Designing a minibinder against an ANTAR domain-containing protein

The target is an ANTAR domain-containing protein from an unclassified Phycicoccus, or possibly one domain of it.

Target sequence: MSQQTVHTKNGGRRATDSESQRTLEELSAQVARNRADIDALQVGAEEASARADASDDRGIAHDTRMDALEARFDVDREVIAQLQADGLLSEEHAAHLSHALQSSRKIGAAIGIVMAERKVSEAAAFHILSKASQDSNRKLQVVAHEVVSDGNTRGLRPD

Starting binder sequence: SDIEEEIEELLEEAIENFEKVAELIESGDPDYQKEAKKLIKQAKKNIDKAEELLESAKDSEVIISLATKVPKLQQLLILMMKQF

Computed backbone of the complex, before any changes:
Amino acid sequence: MSQQTVHTKNGGRRATDSESQRTLEELSAQVARNRADIDALQVGAEEASARADASDDRGIAHDTRMDALEARFDVDREVIAQLQADGLLSEEHAAHLSHALQSSRKIGAAIGIVMAERKVSEAAAFHILSKASQDSNRKLQVVAHEVVSDGNTRGLRPD
Amino acid sequence: SDIEEEIEELLEEAIENFEKVAELIESGDPDYQKEAKKLIKQAKKNIDKAEELLESAKDSEVIISLATKVPKLQQLLILMMKQF
């Protein structure tokens, strides 16, 4: 392993250094994949904004959206649990983040329902939900939860 | 080392920003999305800088434990960016 004639010290090529270098290369590859995903999210958001006209064809079937939302909650919990297990998040912060992300996804789902039923843009749908929240003195996540649970916008009583 | 300490501080600041986003979502503030996007952008800058420092210090054997933290924080950043 430290025999210099076979394992030159140029570049620090001992067995332990080779395993550390391989581990760093694996982590570096993971960082690069995450970077690509982050960049794609930014590009996708810009492109989606450029194509945004809400329509009935973008309506989401109630059962399908509920299934997709549940699957996303499971992914959120797993990522956050791994961060907690690795010591990056306290138990309290992990629970808080998980809960907050689930609430945020419900708000997003509610926006989609409002867009489909009222044929409005994402920004207009958010304003409708926000106005309903303020008019009823209820938190936005509560209003959004009702929209998602109902699968319609009847609870948003327009005046 | 100074680089190791700087990386740890950047990651802690990003985590703190993610906690502030959680507080905003749960506060009931109808305007939370604009502030949340701002906090996420700040967290992204911190994580990007940590990634840069980690790459430049790759030869340090002590840096491996920090190297496991960056991709995990990037996964959380991805979750946050998908919300907004």
């Amino acid at each position: 392993m430290s025999q210099q004639t076979v394992h030159t010290k140029n570049g620090g090529r001992r067995a332990t250094d080779s395993e550390s270098q391989r581990t760093l290369e694996e982590l570096s590859a993971q960082v690069a994949r995450n970077r690509a995903d982050i960049d794609a999210l930014q590009v996708g958001a810009e492109e989606a904004s450029a194509r945004a006209d809400a329509s009935d064809d973008r309506g989401i079937a109630h059962d399908t959206r509920m299934d997709a939302l549940e699957a996303r909650f499971d992914v959120d919990r797993e990522v956050i649990a791994q961060l907690q297990a690795d010591g990056l998040l306290s138990e309290e912060h992990a629970a808080h983040l998980s809960h907050a992300l689930q609430s945020s996804r419900k708000i997003g789902a509610a926006i989609g329902i409002v867009m489909a039923e009222r044929k409005v843009s994402e920004a207009a749908a958010f304003h409708i939900l926000s106005k309903a929240s303020q008019d009823s003195n209820r938190k936005l996540q509560v209003v959004a939860h009702e929209v998602v649970s109902d699968g319609n916008t009847r609870g948003l009583r327009p005046d | 080392s100074d680089i190791e300490e700087e990386i740890e501080e950047l990651l802690e600041e990003a985590i703190e920003n993610f906690e502030k986003v959680a507080e905003l979502i749960e506060s009931g503030d109808p305007d939370y999305q604009k502030e949340a996007k701002k906090l996420i952008k700040q967290a992204k800058k911190n994580i990007d800088k940590a990634e840069e420092l980690l790459e430049s210090a790759k030869d340090s054997e002590v840096i491996i434990s920090l190297a496991t933290k960056v991709p995990k924080l990037q996964q959380l950043l991805i979750l946050m960016m998908k919300q907004f």

The site is mostly helical. Hydrophobic target residues, including Val31, Ile38, Leu41, Leu83, Leu97 and Leu101, lie among polar Asn34 and charged Arg35, Asp76, Asp86 and Arg105. The binder has three helices, and each variant is made from the current lead, initially the starting design. All structures and outcomes here are computed, and none comes from a binding measurement.

1. How does the binder fare with Phe18→Ile/Lys69→Phe/Ile78→Leu? Prediction: It ranks far worse than the start. In helix 3, Lys69 rests on target Leu88 and Ile78 on target Asn34, Asp37, Ile38 and Leu41, while Phe18 in helix 1 only grazes the target. Reshaping position 78 may spoil a close fit, but the variant has no reliable pose to show this.

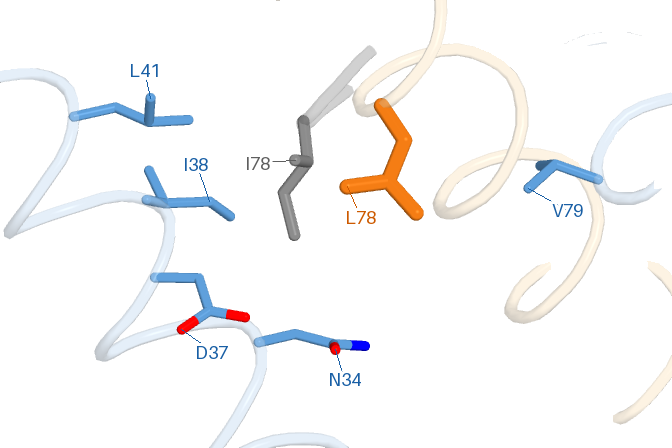
Ile78→Leu overlaid on the earlier pose, with the old side chain gray, the new one orange and target residues, including Asn34, Ile38 and Leu41, blue. Each close-up shows one of several predicted models, with close polar atoms joined by dashes; the text goes by what most predictions agree on, which may be fewer bonds.

2. What follows from Ile25→Val/Ser60→Met? Prediction: A far worse rank, with no dependable placement on the target. Ile25 in helix 1 touches target Ala100 and Ser104, whereas loop residue Ser60 has no steady partner. These contacts do not explain so large a drop.

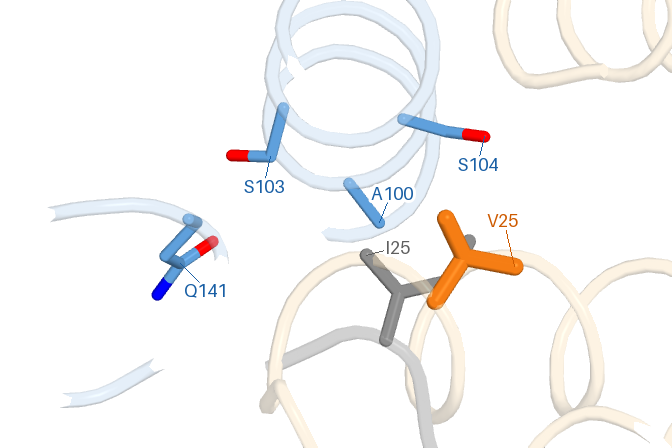
Ile25→Val overlaid on the earlier pose, near target Ala100 and Ser104.

3. Where does Glu19→Phe/Gln74→Met/Gln83→Tyr land? Prediction: It ranks better and becomes the current lead. At the end of helix 3, Tyr83 hydrogen-bonds to target Asp76 and Arg105, where glutamine bonds to Ser104 and the Arg105 backbone. Its ring also lies against target Leu101, plausibly suiting this mixed polar and hydrophobic patch. Met74 trades a hydrogen bond to target Asn34 for contact with Arg35, and Phe19 in helix 1 keeps target His93 but loses His96. No single change can take the credit.

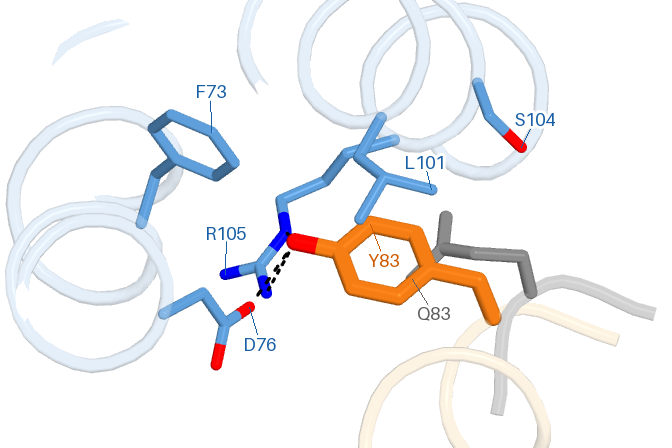
Gln83→Tyr beside target Asp76, Leu101, Ser104 and Arg105.

4. What does Phe19→Leu/Gln75→Lys/Tyr83→Gln do? Prediction: The variant ranks far worse than the current lead, and its pose is uncertain. It removes the ring touching target His93 and the tyrosine bonded to target Asp76 and Arg105. It also puts a charge in helix 3 near target Asn34 and Leu83, where it may lack a partner.

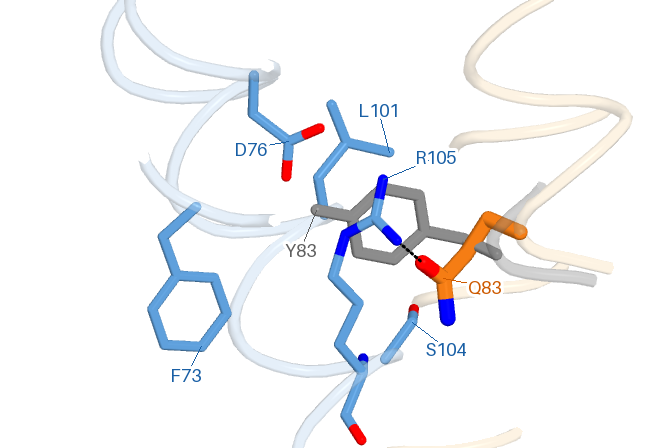
Tyr83→Gln with target Asp76, Ser104 and Arg105.

5. How does Phe19→Trp/Lys72→Tyr/Met74→Arg compare? Prediction: It ranks far worse, with no trustworthy complex. Met74 lies against target Val31, Asn34, Arg35 and Ile38, so arginine there may meet charge repulsion. Bulkier rings could also crowd target His93 from position 19, or target Leu83 and Asp86 from position 72 in helix 3.

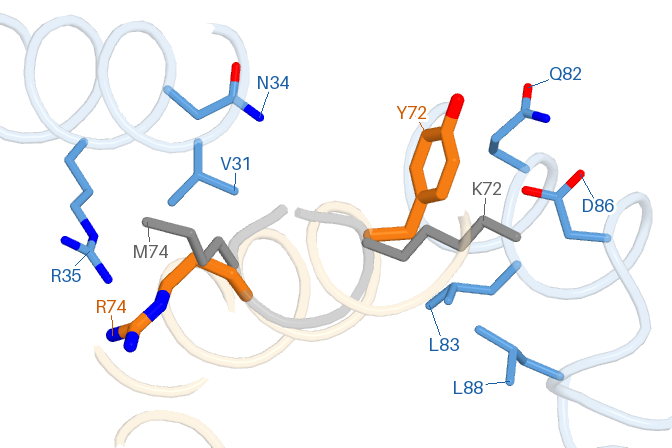
Lys72→Tyr/Met74→Arg among target Val31, Arg35, Leu83 and Asp86.

6. What happens with Leu73→Tyr/Ile78→Phe/Leu79→Val? Prediction: This helix 3 variant ranks far worse and cannot be placed reliably. Leu73 only brushes target Leu88, but Ile78 nestles against target Ile38 and Leu41, and Leu79 against target Asp76, Val79, Ile80 and Leu101. Phenylalanine may overfill one space while valine underfills the other.

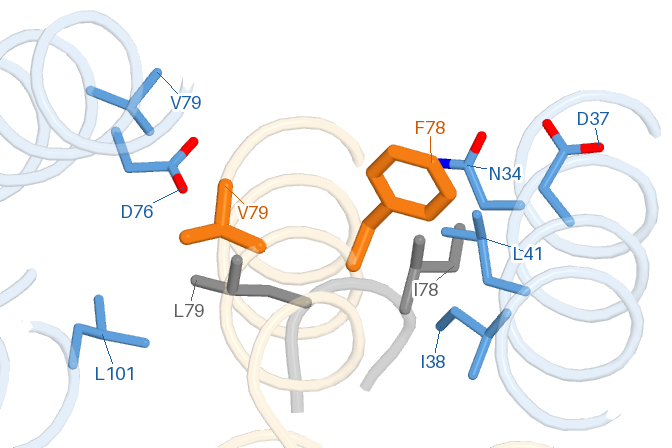
Ile78→Phe/Leu79→Val near target Ile38, Leu41, Val79 and Leu101.

7. What is the effect of Glu51→Pro/Lys72→Arg? Prediction: The rank is far worse and the pose unresolved. Glu51 in helix 2 touches target Val31 and forms a salt bridge with Arg35. Proline removes that charge and may disrupt the helix. Arginine keeps the positive charge beside target Asp86, although its different shape could also contribute.

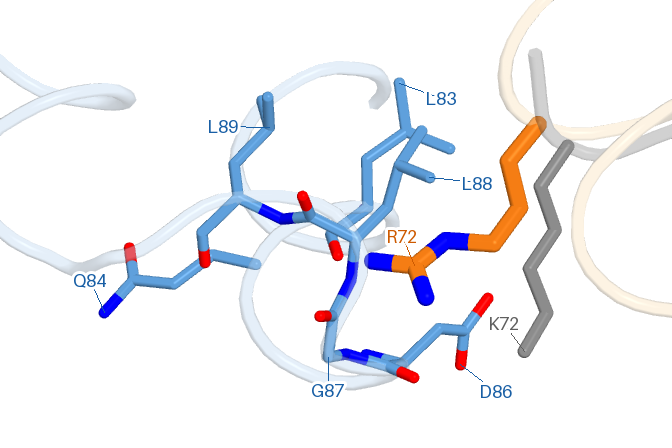
Lys72→Arg overlaid on the earlier pose, near target Leu83, Asp86 and Leu88.

8. How does Lys72→Glu/Leu79→Phe fare? Prediction: It ranks far worse, leaving no credible pose. Glutamate replaces a positive charge next to target Asp86 and probably repels it. Phenylalanine may also fit poorly where leucine meets target Val79, Ile80 and Leu101.

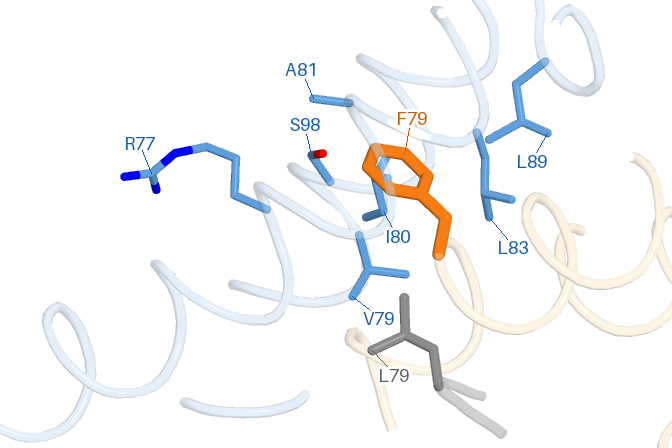
Leu79→Phe overlaid on the earlier pose, near target Val79, Ile80 and Leu83.

9. What comes of Phe19→Met/Met74→Gln? Prediction: The pair ranks better and is carried forward as the current lead. Flexible Met19 reaches target His93, His96 and Leu97, where phenylalanine meets only His93. The restored Gln74 gives up contact with target Arg35, but its amide again hydrogen-bonds to Asn34. Binder Pro71 also gains target Leu27. Either change could account for the improvement.

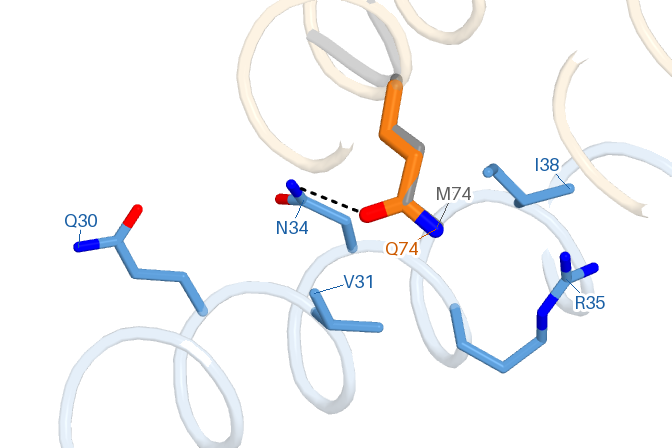
Met74→Gln beside target Val31, Asn34, Arg35 and Ile38.

10. Where does Ile25→Val/Tyr83→Gln rank? Prediction: About level with the current lead, which stays. Val25 keeps target Ala100 but loses Ser104. Gln83 exchanges hydrogen bonds to target Asp76 and Arg105 for bonds to Ser104, perhaps compensating. Tyrosine thus seems dispensable here, and tolerance of valine casts suspicion on Ser60→Met in variant 2, albeit in a different background.

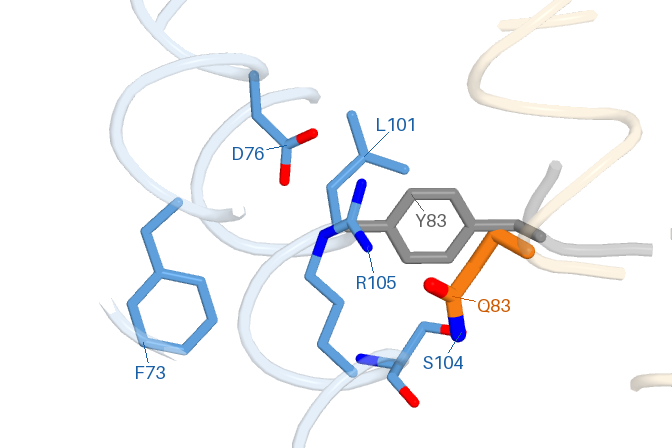
Tyr83→Gln near target Asp76, Leu101, Ser104 and Arg105.

11. What does Lys72→Leu/Leu76→Asp/Phe84→Tyr bring? Prediction: A far worse rank and no secure placement. Leucine cannot keep Lys72's salt bridge to target Asp86. Replacing Leu76 in helix 3 would set a charge against hydrophobic target Leu83 and Leu97, which is probably costly. The binder's terminal Phe84 hardly meets the target.

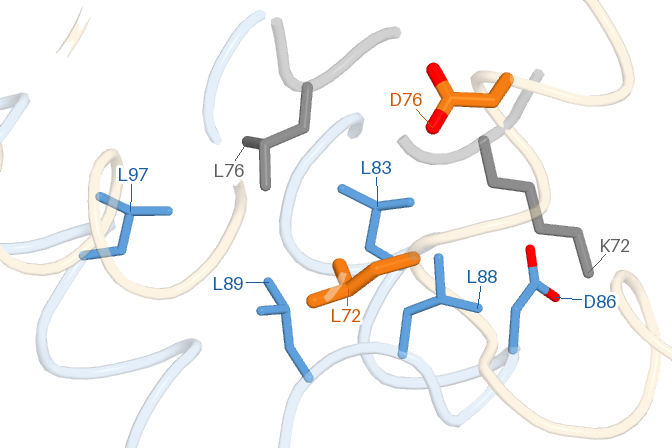
Lys72→Leu/Leu76→Asp overlaid on the earlier pose, near target Leu83, Asp86 and Leu97.

12. How does Met19→Leu/Ile25→Val/Asp48→Ile compare? Prediction: The rank scarcely moves, and the current lead is kept. Leu19 holds target His93 and Leu97 but loses His96, and Val25 again loses target Ser104. In helix 2, Ile48 replaces a salt bridge to target Arg35 with packing, so that bridge appears optional. With Leu19 and Gln83 each tolerated in this background, Gln75→Lys becomes the likeliest cause of variant 4's drop.

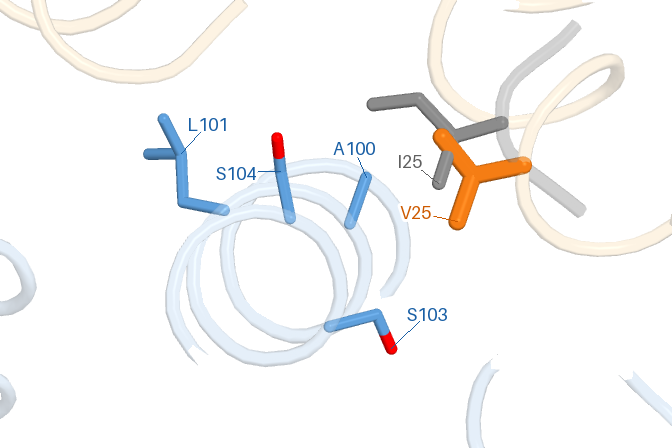
Ile25→Val beside target Ala100 and Ser104.

13. What happens with Glu23→Asp/Lys44→His? Prediction: The variant ranks far worse, and its position on the target is unclear. Glu23 in helix 1 merely skims target His96, and Lys44 in helix 2 sits near the like charge of target Arg35. Neither contact accounts for the result.

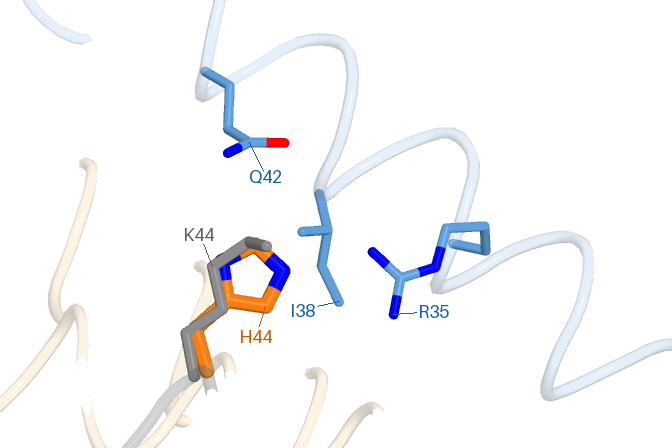
Lys44→His overlaid on the earlier pose, near target Arg35, Ile38 and Gln42.

14. Where does Ile25→Val/Lys72→Arg/Leu79→Ile land? Prediction: It ranks far worse, without a dependable pose. Since Val25 is tolerated elsewhere, the helix 3 changes are the stronger suspects. Arginine may not reproduce lysine's fit against target Asp86 and Leu88, and isoleucine, branching nearer the backbone, may sit badly against target Val79, Ile80 and Leu101.

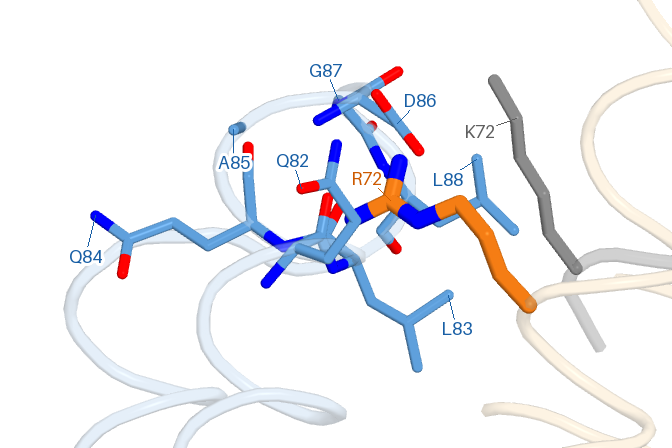
Lys72→Arg overlaid on the earlier pose, beside target Leu83, Asp86 and Leu88.

15. What follows from Glu26→Tyr/Lys44→Ile? Prediction: This pair ranks worse. In helix 1, Glu26 hydrogen-bonds to target His96 and His99. Tyrosine only rests against them, bonding instead to the target's Ala100 backbone and Lys139. Ile44 removes the like charge near target Arg35 and touches Gln42. Losing the histidine bonds may outweigh the new contacts, though neither change is tested alone.

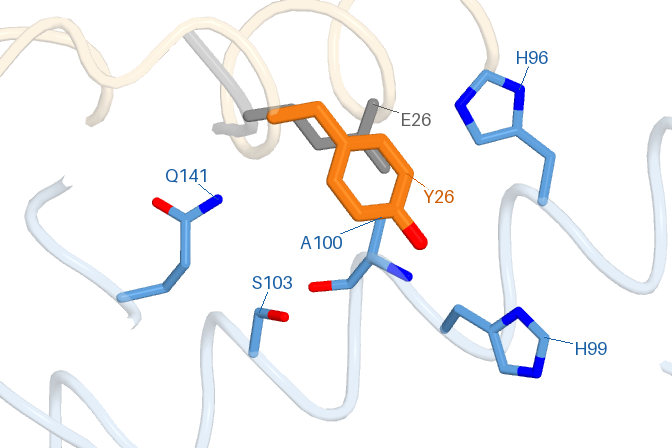
Glu26→Tyr with target His96, His99 and Ala100.

16. How does Glu51→Leu/Ile78→Val/Leu79→Tyr fare? Prediction: It ranks worse than the current lead. Leu51 keeps target Val31 but forfeits the salt bridge to Arg35, and the smaller Val78 loses target Asn34 and Asp37. Tyr79 touches target Val75 and Leu101, bonding to the latter's backbone, but leaves Asp76, Val79 and Ile80. Any of these losses could contribute.

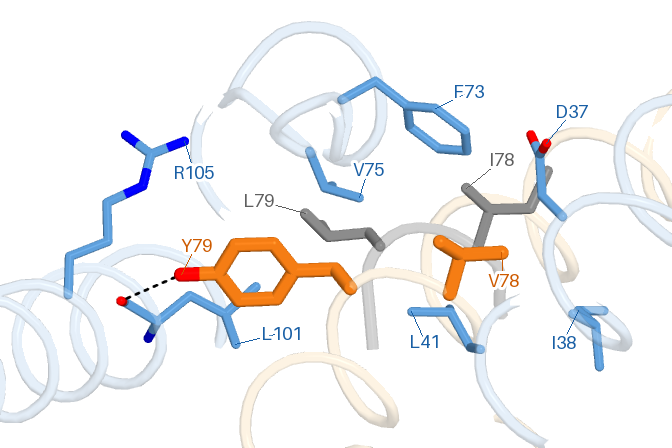
Ile78→Val/Leu79→Tyr among target Ile38, Leu41, Val75 and Leu101.

The best design overall is variant 9, which ranks far better than the start and has a confidently predicted interface. Its net changes are Glu19→Met/Gln83→Tyr.

Final binder sequence: SDIEEEIEELLEEAIENFMKVAELIESGDPDYQKEAKKLIKQAKKNIDKAEELLESAKDSEVIISLATKVPKLQQLLILMMKYF

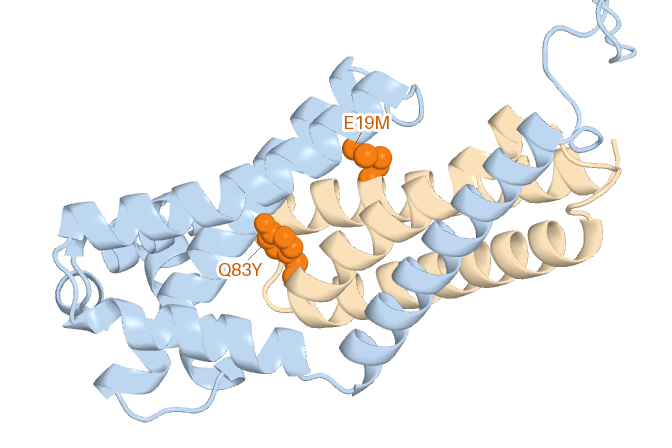
The final complex, with the target pale blue, the binder pale orange and the changed side chains, Met19 and Tyr83, as orange spheres.

The predictions favor a binder whose helix 3 carries the interface with aliphatic side chains: Leu76 against target Leu83 and Leu97, Ile78 against target Ile38 and Leu41, and Leu79 and Met80 against target Leu101. Polar partners flank them, with Lys72 pairing with target Asp86, and Gln74 and Gln75 bonding to target Asn34. Binder position 83 suits a hydrogen-bonding side chain, either tyrosine or glutamine.

On the other helices, the predictions favor methionine or leucine at 19, isoleucine or valine at 25, and glutamates at 26, facing target His96 and His99, and at 51, facing target Arg35. They argue against replacing binder Lys72, reshaping Ile78 or Leu79, adding charge at 75 or 76, or putting proline at 51, although each of these cautions is inferred from variants with several changes.